Q: What is the starting design, and how does it sit on its target?
Target, the Holliday junction branch migration subunit RuvB from Lactobacillaceae: MPPFTLIGATTRAGMLSQPLRDRFGIVEHMAYYNTDELATIILRSADVFGTSISEQGAYELARRSRGTPRIANRLLKRVRDFAIVNGASEITDETVDYALKLLKVDKMGLDQIDHKILHTMIDFYNGGPVGVNTIAANIGEEVETIESMYEPYLLQIGFIQRTPRGRQVAPLAYEHLHIPYPNKE
Starting nanobody: QVQLVESGGGLVQAGGSLRLSCAASGFTVSEAPNWWYRQAPGKEREWVAAIQQIPGEPWYADSVKGRFTISRDNAKNTVYLQMNSLKPEDTAVYYCNVQLIDSSGNTLSYWGQGTQVTVSA

A model of the two together, with the target as the first chain:
């Protein structure tokens, strides 16, 4: 059974399997939800909202929801609004793909800030290592926002690594962005 | 203690197949991204394949797409690399790797000892 993510309480709970963090009121490690679990949640939410979504649509939306029910529900509402404006009677995987492309949420669930983080590191710091303060300054974001809202997912999916010298970009992120991975040393 | 042990390497003719295994202990393979790298003599270590914890998808370097398949068997706590249509340029020591996140959010990188794959012309 996956532990529940504490929606809206803390993004640090998404950095799971940490016994000490689990004990201070954000009980046990908070786990990301897998695609099947999120798709189930999306189907239930759509039913509650009176919104028609196909099974494939729910799965496509789940894949882009960063393992997080709160984000899945938020994206569902935005895709629903898109579908209504465009006269669609059912949200399909094609509807999800088109709507999320317009909302600038990519196939792995990365938004514009995720992309700024990765491209800053790649384009100006050779993929790292680079400190979070430097990343924050370059993209115009607060360190806390990067560390709490963005970094945990990027670490979890293996797009970045956090080392004593700072953050560095892993090969998967290069592959996702269609940038050749540089051979190091 | 985290430990990774590769096996399944060997000598094979071009066009042949091998399956590499990475037996893990001290962590559960489904809890983190798992990676395969390789290193040919005189060359830098290069990434080959990965499988994520979430959303759980496999990824491949361009040089091996369509020929190699990464998978995981949670019951055996083992990660596999099925290598088909092998070419002489696939000759290398193959390493499995895991990157675990500690309580402070830092990445801890663990490597196996490697297994030799040799593909004869």
């Amino acid at each position: 059974m996956p532990p529940f993510t504490l929606i809206g309480a803390t993004t640090r709970a998404g950095m799971l399997s940490q016994p000490l963090r689990d004990r201070f009121g954000i009980v046990e490690h908070m786990a990301y939800y897998n695609t099947d679990e999120l798709a189930t949640i999306i189907l239930r939410s759509a039913d509650v909202f009176g919104t028609s979504i196909s099974e494939q649509g729910a799965y496509e939306l789940a894949r882009r929801s960063r393992g997080t029910p709160r984000i899945a529900n938020r994206l569902l509402k935005r895709v629903r609004d898109f579908a209504i404006v465009n006269g669609a009677s059912e949200i399909t995987d094609e509807t999800v793909d088109y709507a999320l492309k317009l909302l600038k949420v990519d196939k792995m669930g990365l938004d514009q800030i995720d992309h700024k983080i990765l491209h800053t590191m790649i384009d100006f710091y050779n993929g790292g290592p680079v400190g979070v303060n430097t990343i924050a300054a370059n993209i115009g974001e607060e360190v806390e926002t990067i560390e709490s809202m963005y970094e945990p997912y990027l670490l979890q999916i293996g797009f970045i690594q956090r080392t004593p010298r700072g953050r560095q970009v892993a090969p998967l992120a290069y592959e996702h962005l269609h940038i050749p991975y540089p051979n190091k040393e | 203690q985290v430990q990774l042990v590769e096996s399944g390497g060997g000598l094979v003719q071009a066009g042949g197949s091998l399956r590499l295994s990475c037996a893990a202990s001290g962590f559960t393979v489904s809890e983190a991204p798992n990676w395969w790298y390789r290193q040919a003599p005189g060359k830098e270590r290069e990434w080959v394949a990965a499988i994520q914890q979430i959303p759980g998808e496999p990824w491949y370097a361009d040089s091996v797409k369509g020929r190699f398949t990464i998978s995981r068997d949670n019951a055996k706590n083992t990660v596999y690399l099925q290598m088909n249509s092998l070419k002489p340029e696939d000759t290398a020591v193959y390493y499995c790797n895991v990157q675990l996140i500690d309580s402070s959010g830092n990445t801890l990188s663990y490597w196996g000892q490697g297994t030799q794959v040799t593909v004869s012309a």

A: Every structure and binding outcome here is a prediction, with nothing measured. Numbering is sequential along each chain. The binder's Trp35, Trp47, Ala50 and Trp59 gather around target Leu172. CDR2 hydrogen-bonds to target Gln156 and Ile157, while CDR3 runs along the target strand carrying Gln161 and Arg162.

Q: What does Q53V/S103K do?

A: The predicted effect is strongly negative, and no reliable pose emerges. Valine cannot reproduce the hydrogen bond from CDR2's Gln53 to target Gln156. Binder Ser103 has no stable contact to lose, so position 53 is the likelier cause.

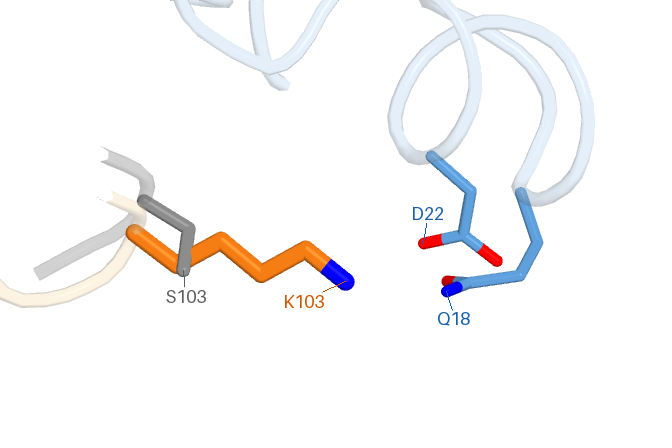
S103K near target Gln18 and Asp22, with the old side chain gray, the new one orange and target residues blue. Dashes in these pictures mark polar contacts in a single prediction; the text goes by what most predictions agree on, which may be fewer bonds.

Q: And A50V/I54L/W59F/I101Y?

A: Strongly negative, with no dependable predicted complex. All four binder positions make nonpolar contacts. Valine may crowd target Leu172, and phenylalanine may cover less than Trp59, which spans target Met108, Phe159, Leu172, Glu175 and His176.

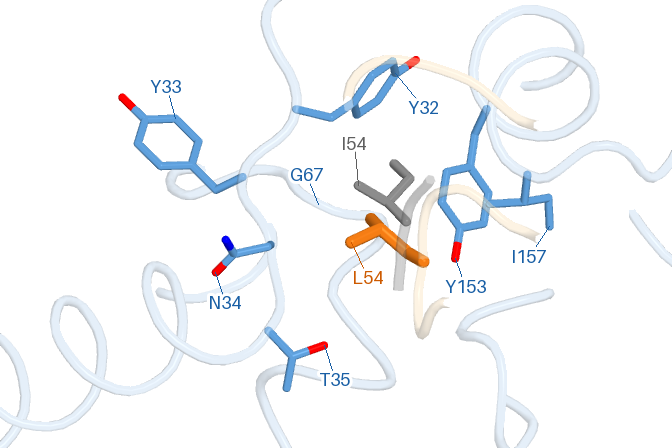
I54L among target Tyr32, Tyr153 and Ile157.

Q: How does Q52S/Q99N/S104G/G105S fare?

A: Its predicted effect is also strongly negative, and its placement is uncertain. Binder Gln52 hydrogen-bonds to target Ile157's backbone, and Gln99 to target Gln161. Shorter replacements may not reach, and moving the glycine could reshape CDR3.

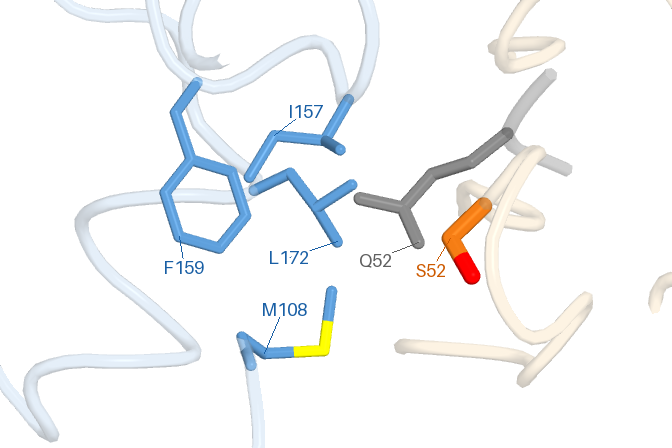
Q52S beside target Ile157 and Leu172.

Q: What about P33N/P55F/Q99E/N106D?

A: The predicted effect is positive, making this variant the incumbent. In CDR1, Asn33 hydrogen-bonds to target Gln156's backbone, which proline only brushes. Phe55 keeps the contact with target Met108 and takes over target Tyr153 from binder Ile54. Glu99 still bonds to target Gln161, and Asp106 turns a glancing contact with target Arg162 into a salt bridge. The gain cannot be assigned to one edit.

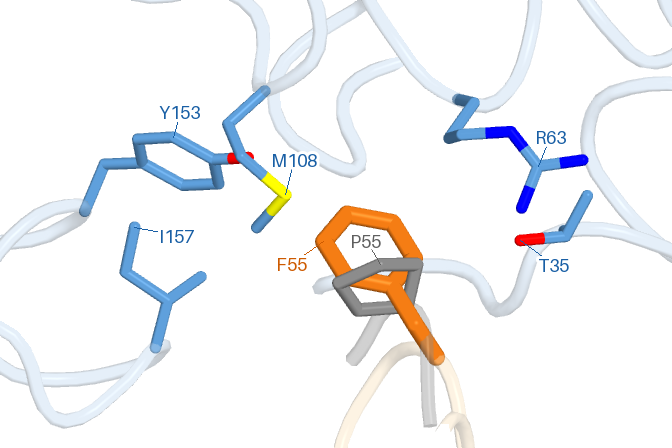
P55F near target Arg63, Met108 and Tyr153.

Q: What happens with W59F/E99D/S104A/T107P?

A: Against the new incumbent, the predicted effect is strongly negative, leaving no trustworthy pose. Binder Thr107 pairs backbone to backbone with target Arg162, and proline lacks the amide hydrogen such pairing can use. Smaller side chains at binder positions 59 and 99 may add to the damage.

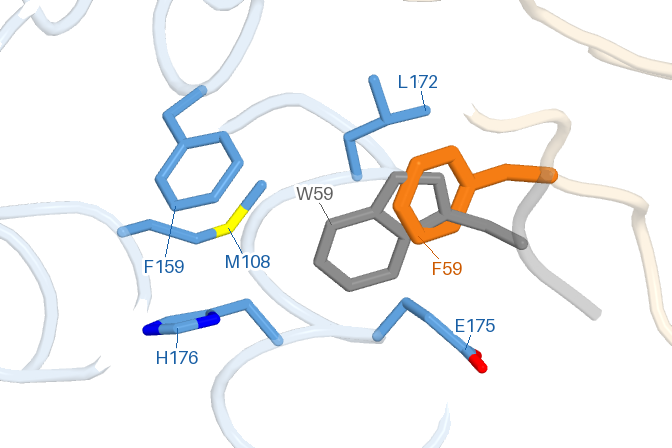
W59F against target Met108, Phe159, Leu172 and His176.

Q: And Q52Y/I54V/S104D/T107E?

A: A large negative effect is predicted, with no settled pose. Tyrosine may be too bulky where binder Gln52 meets target Ile157 and Leu172, and both new acids replace CDR3 residues bonded to target Arg162.

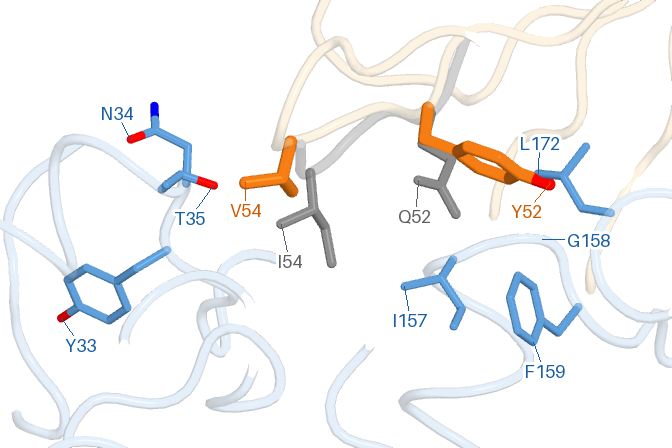
An overlay of I54V and Q52Y near target Tyr33, Ile157 and Leu172.

Q: How does N33K/S103T compare?

A: The predicted effect is negative. Binder Lys33 bonds to the backbone of target Leu155 instead of Gln156 and rests against target Gly158, while Thr103 only grazes the target. The contacts do not clearly explain the decline.

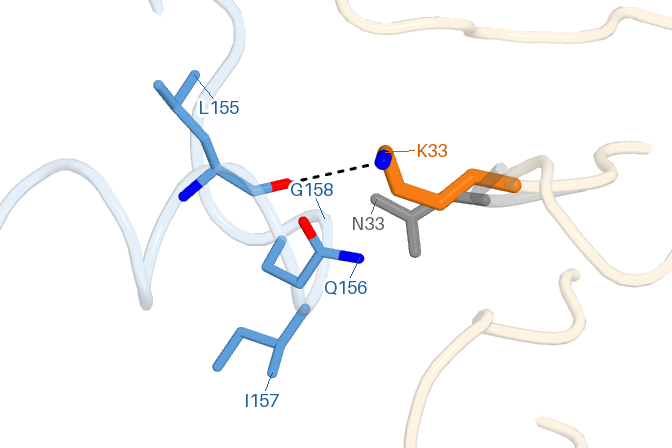
N33K beside target Leu155, Gln156 and Gly158.

Q: What does N33D/F55N/I101V/T107I do?

A: It has a negative predicted effect, and the nanobody binds differently in the model. Asp33 pairs with target Lys77 and Arg78, Val101 meets target Arg74 and Lys77, and Ile107 leaves the strand for target Phe49, Asn73 and Leu76. Asn55 holds no lasting contact. The new interactions apparently do not repay those abandoned.

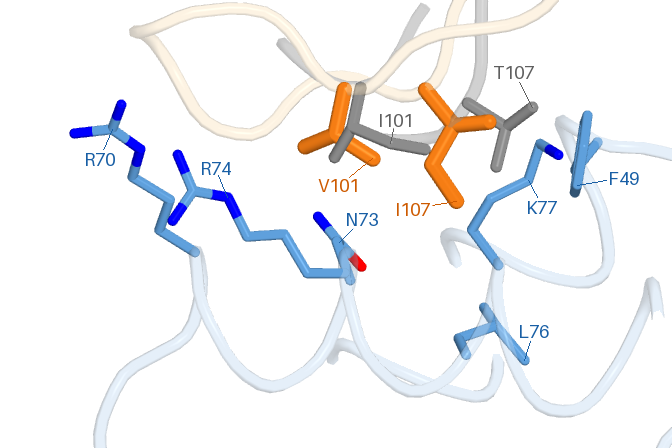
An overlay of T107I and I101V near target Phe49, Asn73, Arg74 and Lys77.

Q: What about N33Y/I54L/E57F/G105F?

A: The prediction is strongly negative, without a credible pose. Binder Glu57 gives up its salt bridge with target Arg63, and three added aromatic rings may be hard to accommodate.

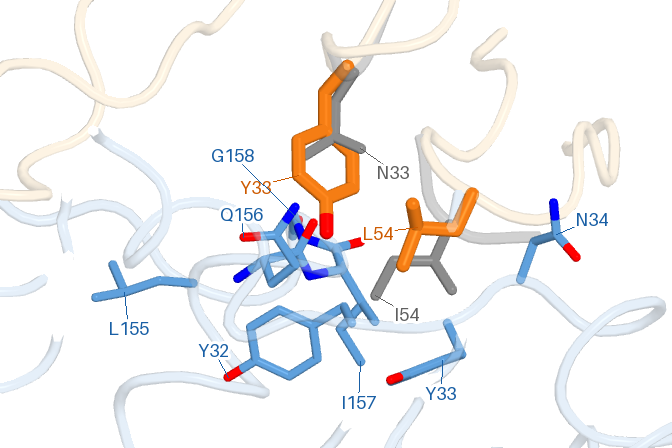
An overlay of I54L and N33Y near target Tyr32 and Gln156.

Q: And A50S/I101M?

A: Again the predicted effect is strongly negative, and the binder has no clear placement. Serine puts a hydroxyl against nonpolar target Leu172, while methionine replaces a branched side chain at target Leu155 with a more flexible one. Either could be responsible.

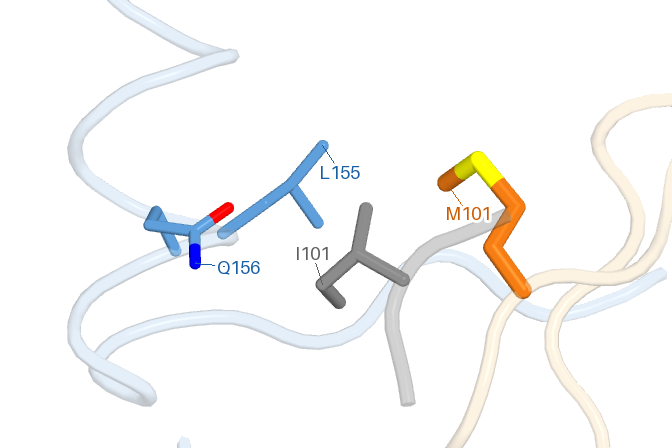
An overlay of I101M beside target Leu155 and Gln156.

Q: How does Q53K/E99Q fare?

A: The predicted effect is roughly neutral, so the incumbent stays. Binder Lys53 keeps the hydrogen bond to target Gln156, and Gln99 keeps the one to target Gln161. Long polar side chains seem to serve at both positions, whether charged or not.

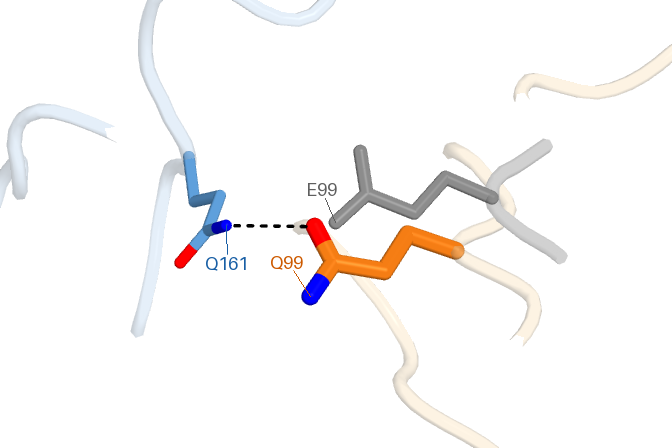
E99Q beside target Gln161.

Q: What comes of N33K/T107G?

A: A strongly negative predicted effect, with no convincing pose. Binder Lys33 still allows a pose in N33K/S103T, which casts suspicion on Gly107. Glycine removes threonine's contact with target Gln161 and may loosen the backbone pairing with target Arg162.

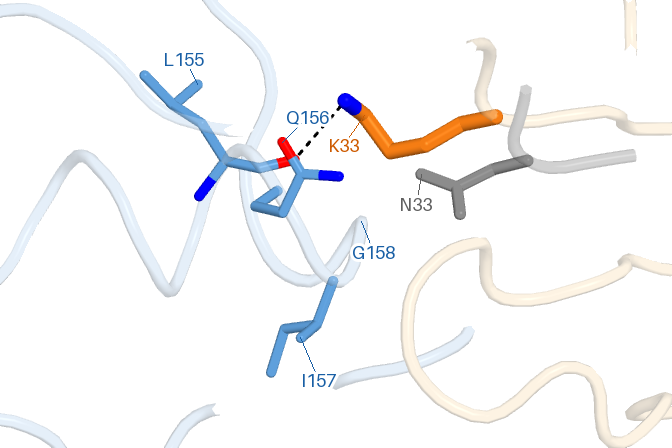
N33K near target Leu155, Gln156 and Ile157.

Q: And D106F/T107M?

A: The predicted effect is strongly negative, and the pose moves. Phe106 trades the salt bridge with target Arg162 for contact with target Gln18 and Arg21, while Met107 merely skims target Leu155. Binder Ser104 also loses its bond to target Arg162. CDR2 gains contacts, but apparently too little to offset CDR3's lost grip.

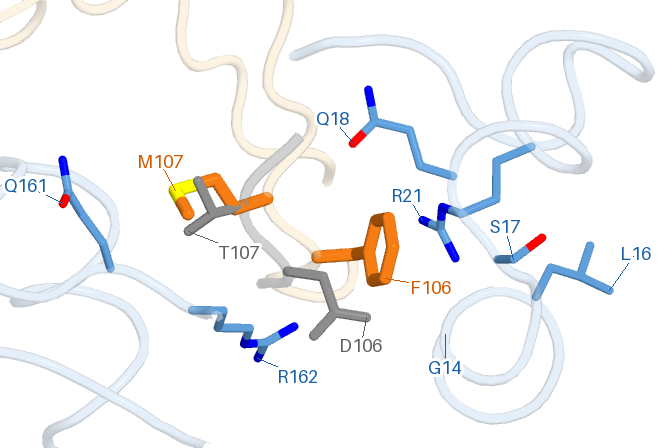
An overlay of T107M and D106F near target Gln18, Arg21, Gln161 and Arg162.

Q: What does I54L/S103K do?

A: Its predicted effect is positive, and it becomes the incumbent. Binder Leu54 keeps the contact with target Tyr32 but drops target Gln156, and Lys103 has no stable partner, so the contacts leave the gain unexplained. Both edits also occur in earlier variants that fare poorly, suggesting that their companions there are the problem.

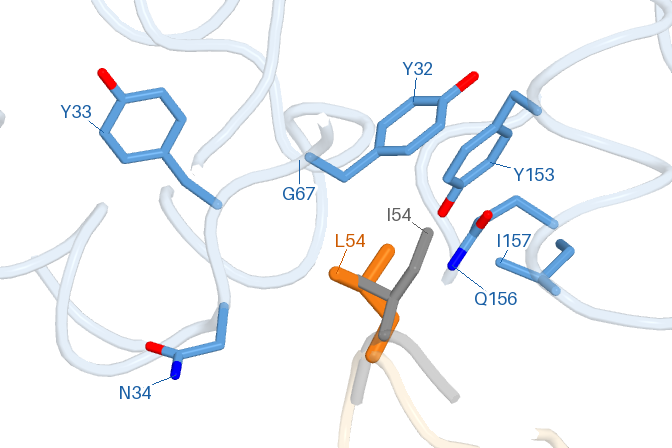
I54L near target Tyr32, Tyr153 and Gln156.

Q: How does F55L/K103E compare with that?

A: It is negative in the prediction. Binder Phe55 lies against target Arg63, Met108 and Tyr153. Leucine keeps only Met108 of these and adds target Ile157, so the broad ring may fit better. Glu103 finds no steady partner, though its reversed charge could matter.

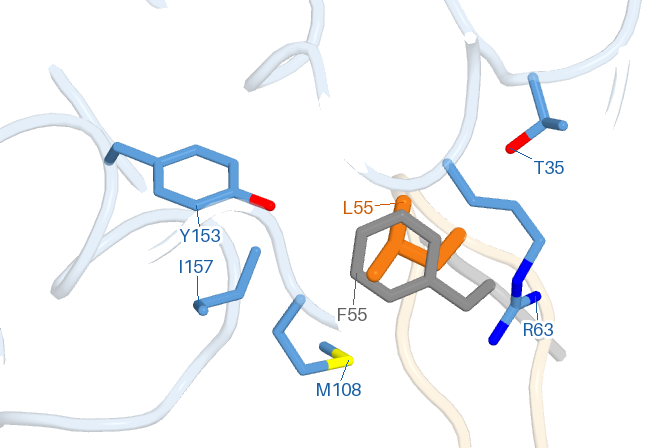
F55L among target Arg63, Met108, Tyr153 and Ile157.

Q: What about Q53R/L54D/I101V/D106T?

A: A strongly negative effect is predicted. Binder Arg53 touches target Gln156 without the hydrogen bond, Asp54 loses the nonpolar contact with target Tyr32, and Val101 falls short of target Leu155. Thr106 cannot form the salt bridge with target Arg162, and binder Phe55 comes off target Met108.

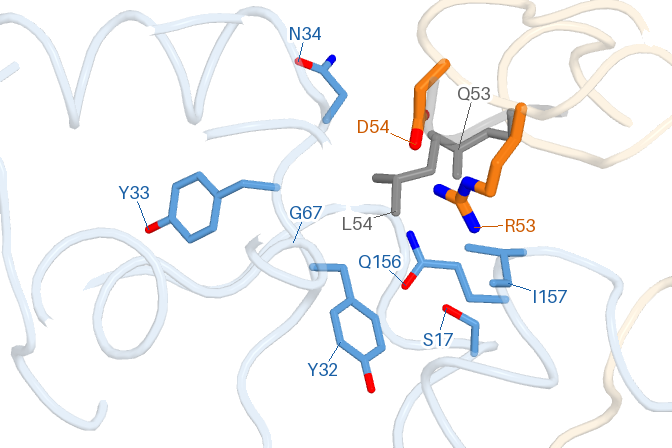
L54D and Q53R near target Tyr32, Asn34 and Gln156.

Q: And L54R/E99P/K103V/G105K?

A: The predicted effect is negative, with a displaced pose. Binder Arg54 bonds to target Tyr33's backbone, Lys105 leans on target Arg162, and Val103 makes only faint contacts. Pro99 loses the hydrogen bond to target Gln161, Ser104 its bond to target Arg162, and Phe55 its contact with target Tyr153. These losses plausibly outweigh the gains.

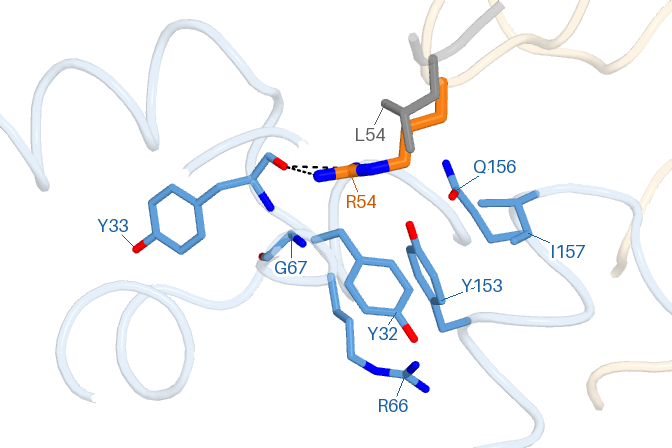
L54R near target Tyr33, Gln156 and Ile157.

Q: Which design comes out best?

A: The incumbent carrying P33N/I54L/P55F/Q99E/S103K/N106D. Its predicted binding is far better than the start's, and its interface is modelled with confidence.
Final sequence: QVQLVESGGGLVQAGGSLRLSCAASGFTVSEANNWWYRQAPGKEREWVAAIQQLFGEPWYADSVKGRFTISRDNAKNTVYLQMNSLKPEDTAVYYCNVELIDKSGDTLSYWGQGTQVTVSA

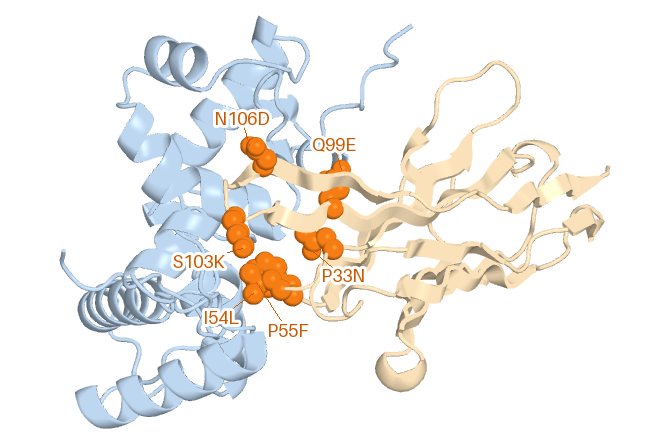
The whole final complex, with the target pale blue, the binder pale orange and side chains that differ from the start as orange spheres.

Q: What does this target want from a binder?

A: The predictions favor a nonpolar cluster around target Leu172, made of binder Trp35, Trp47, a small Ala50 and a broad Trp59. Beside it they favor an aromatic ring at binder position 55, against target Met108 and Tyr153, and leucine at 54, against target Tyr32.

Around target Gln156 and Ile157, they favor hydrogen-bonding side chains: binder Asn33, Gln52, and glutamine or lysine at 53. Along the target's Gln161 and Arg162 strand, they favor glutamate or glutamine at binder position 99, aspartate at 106, and Ser104 and Thr107 to maintain the backbone bonds.

The changes to avoid are shrinking binder Trp59, replacing Ala50 or Thr107, putting charge at 54, and giving up the salt bridge with target Arg162. Every variant combines edits, so these preferences for individual positions remain inferences.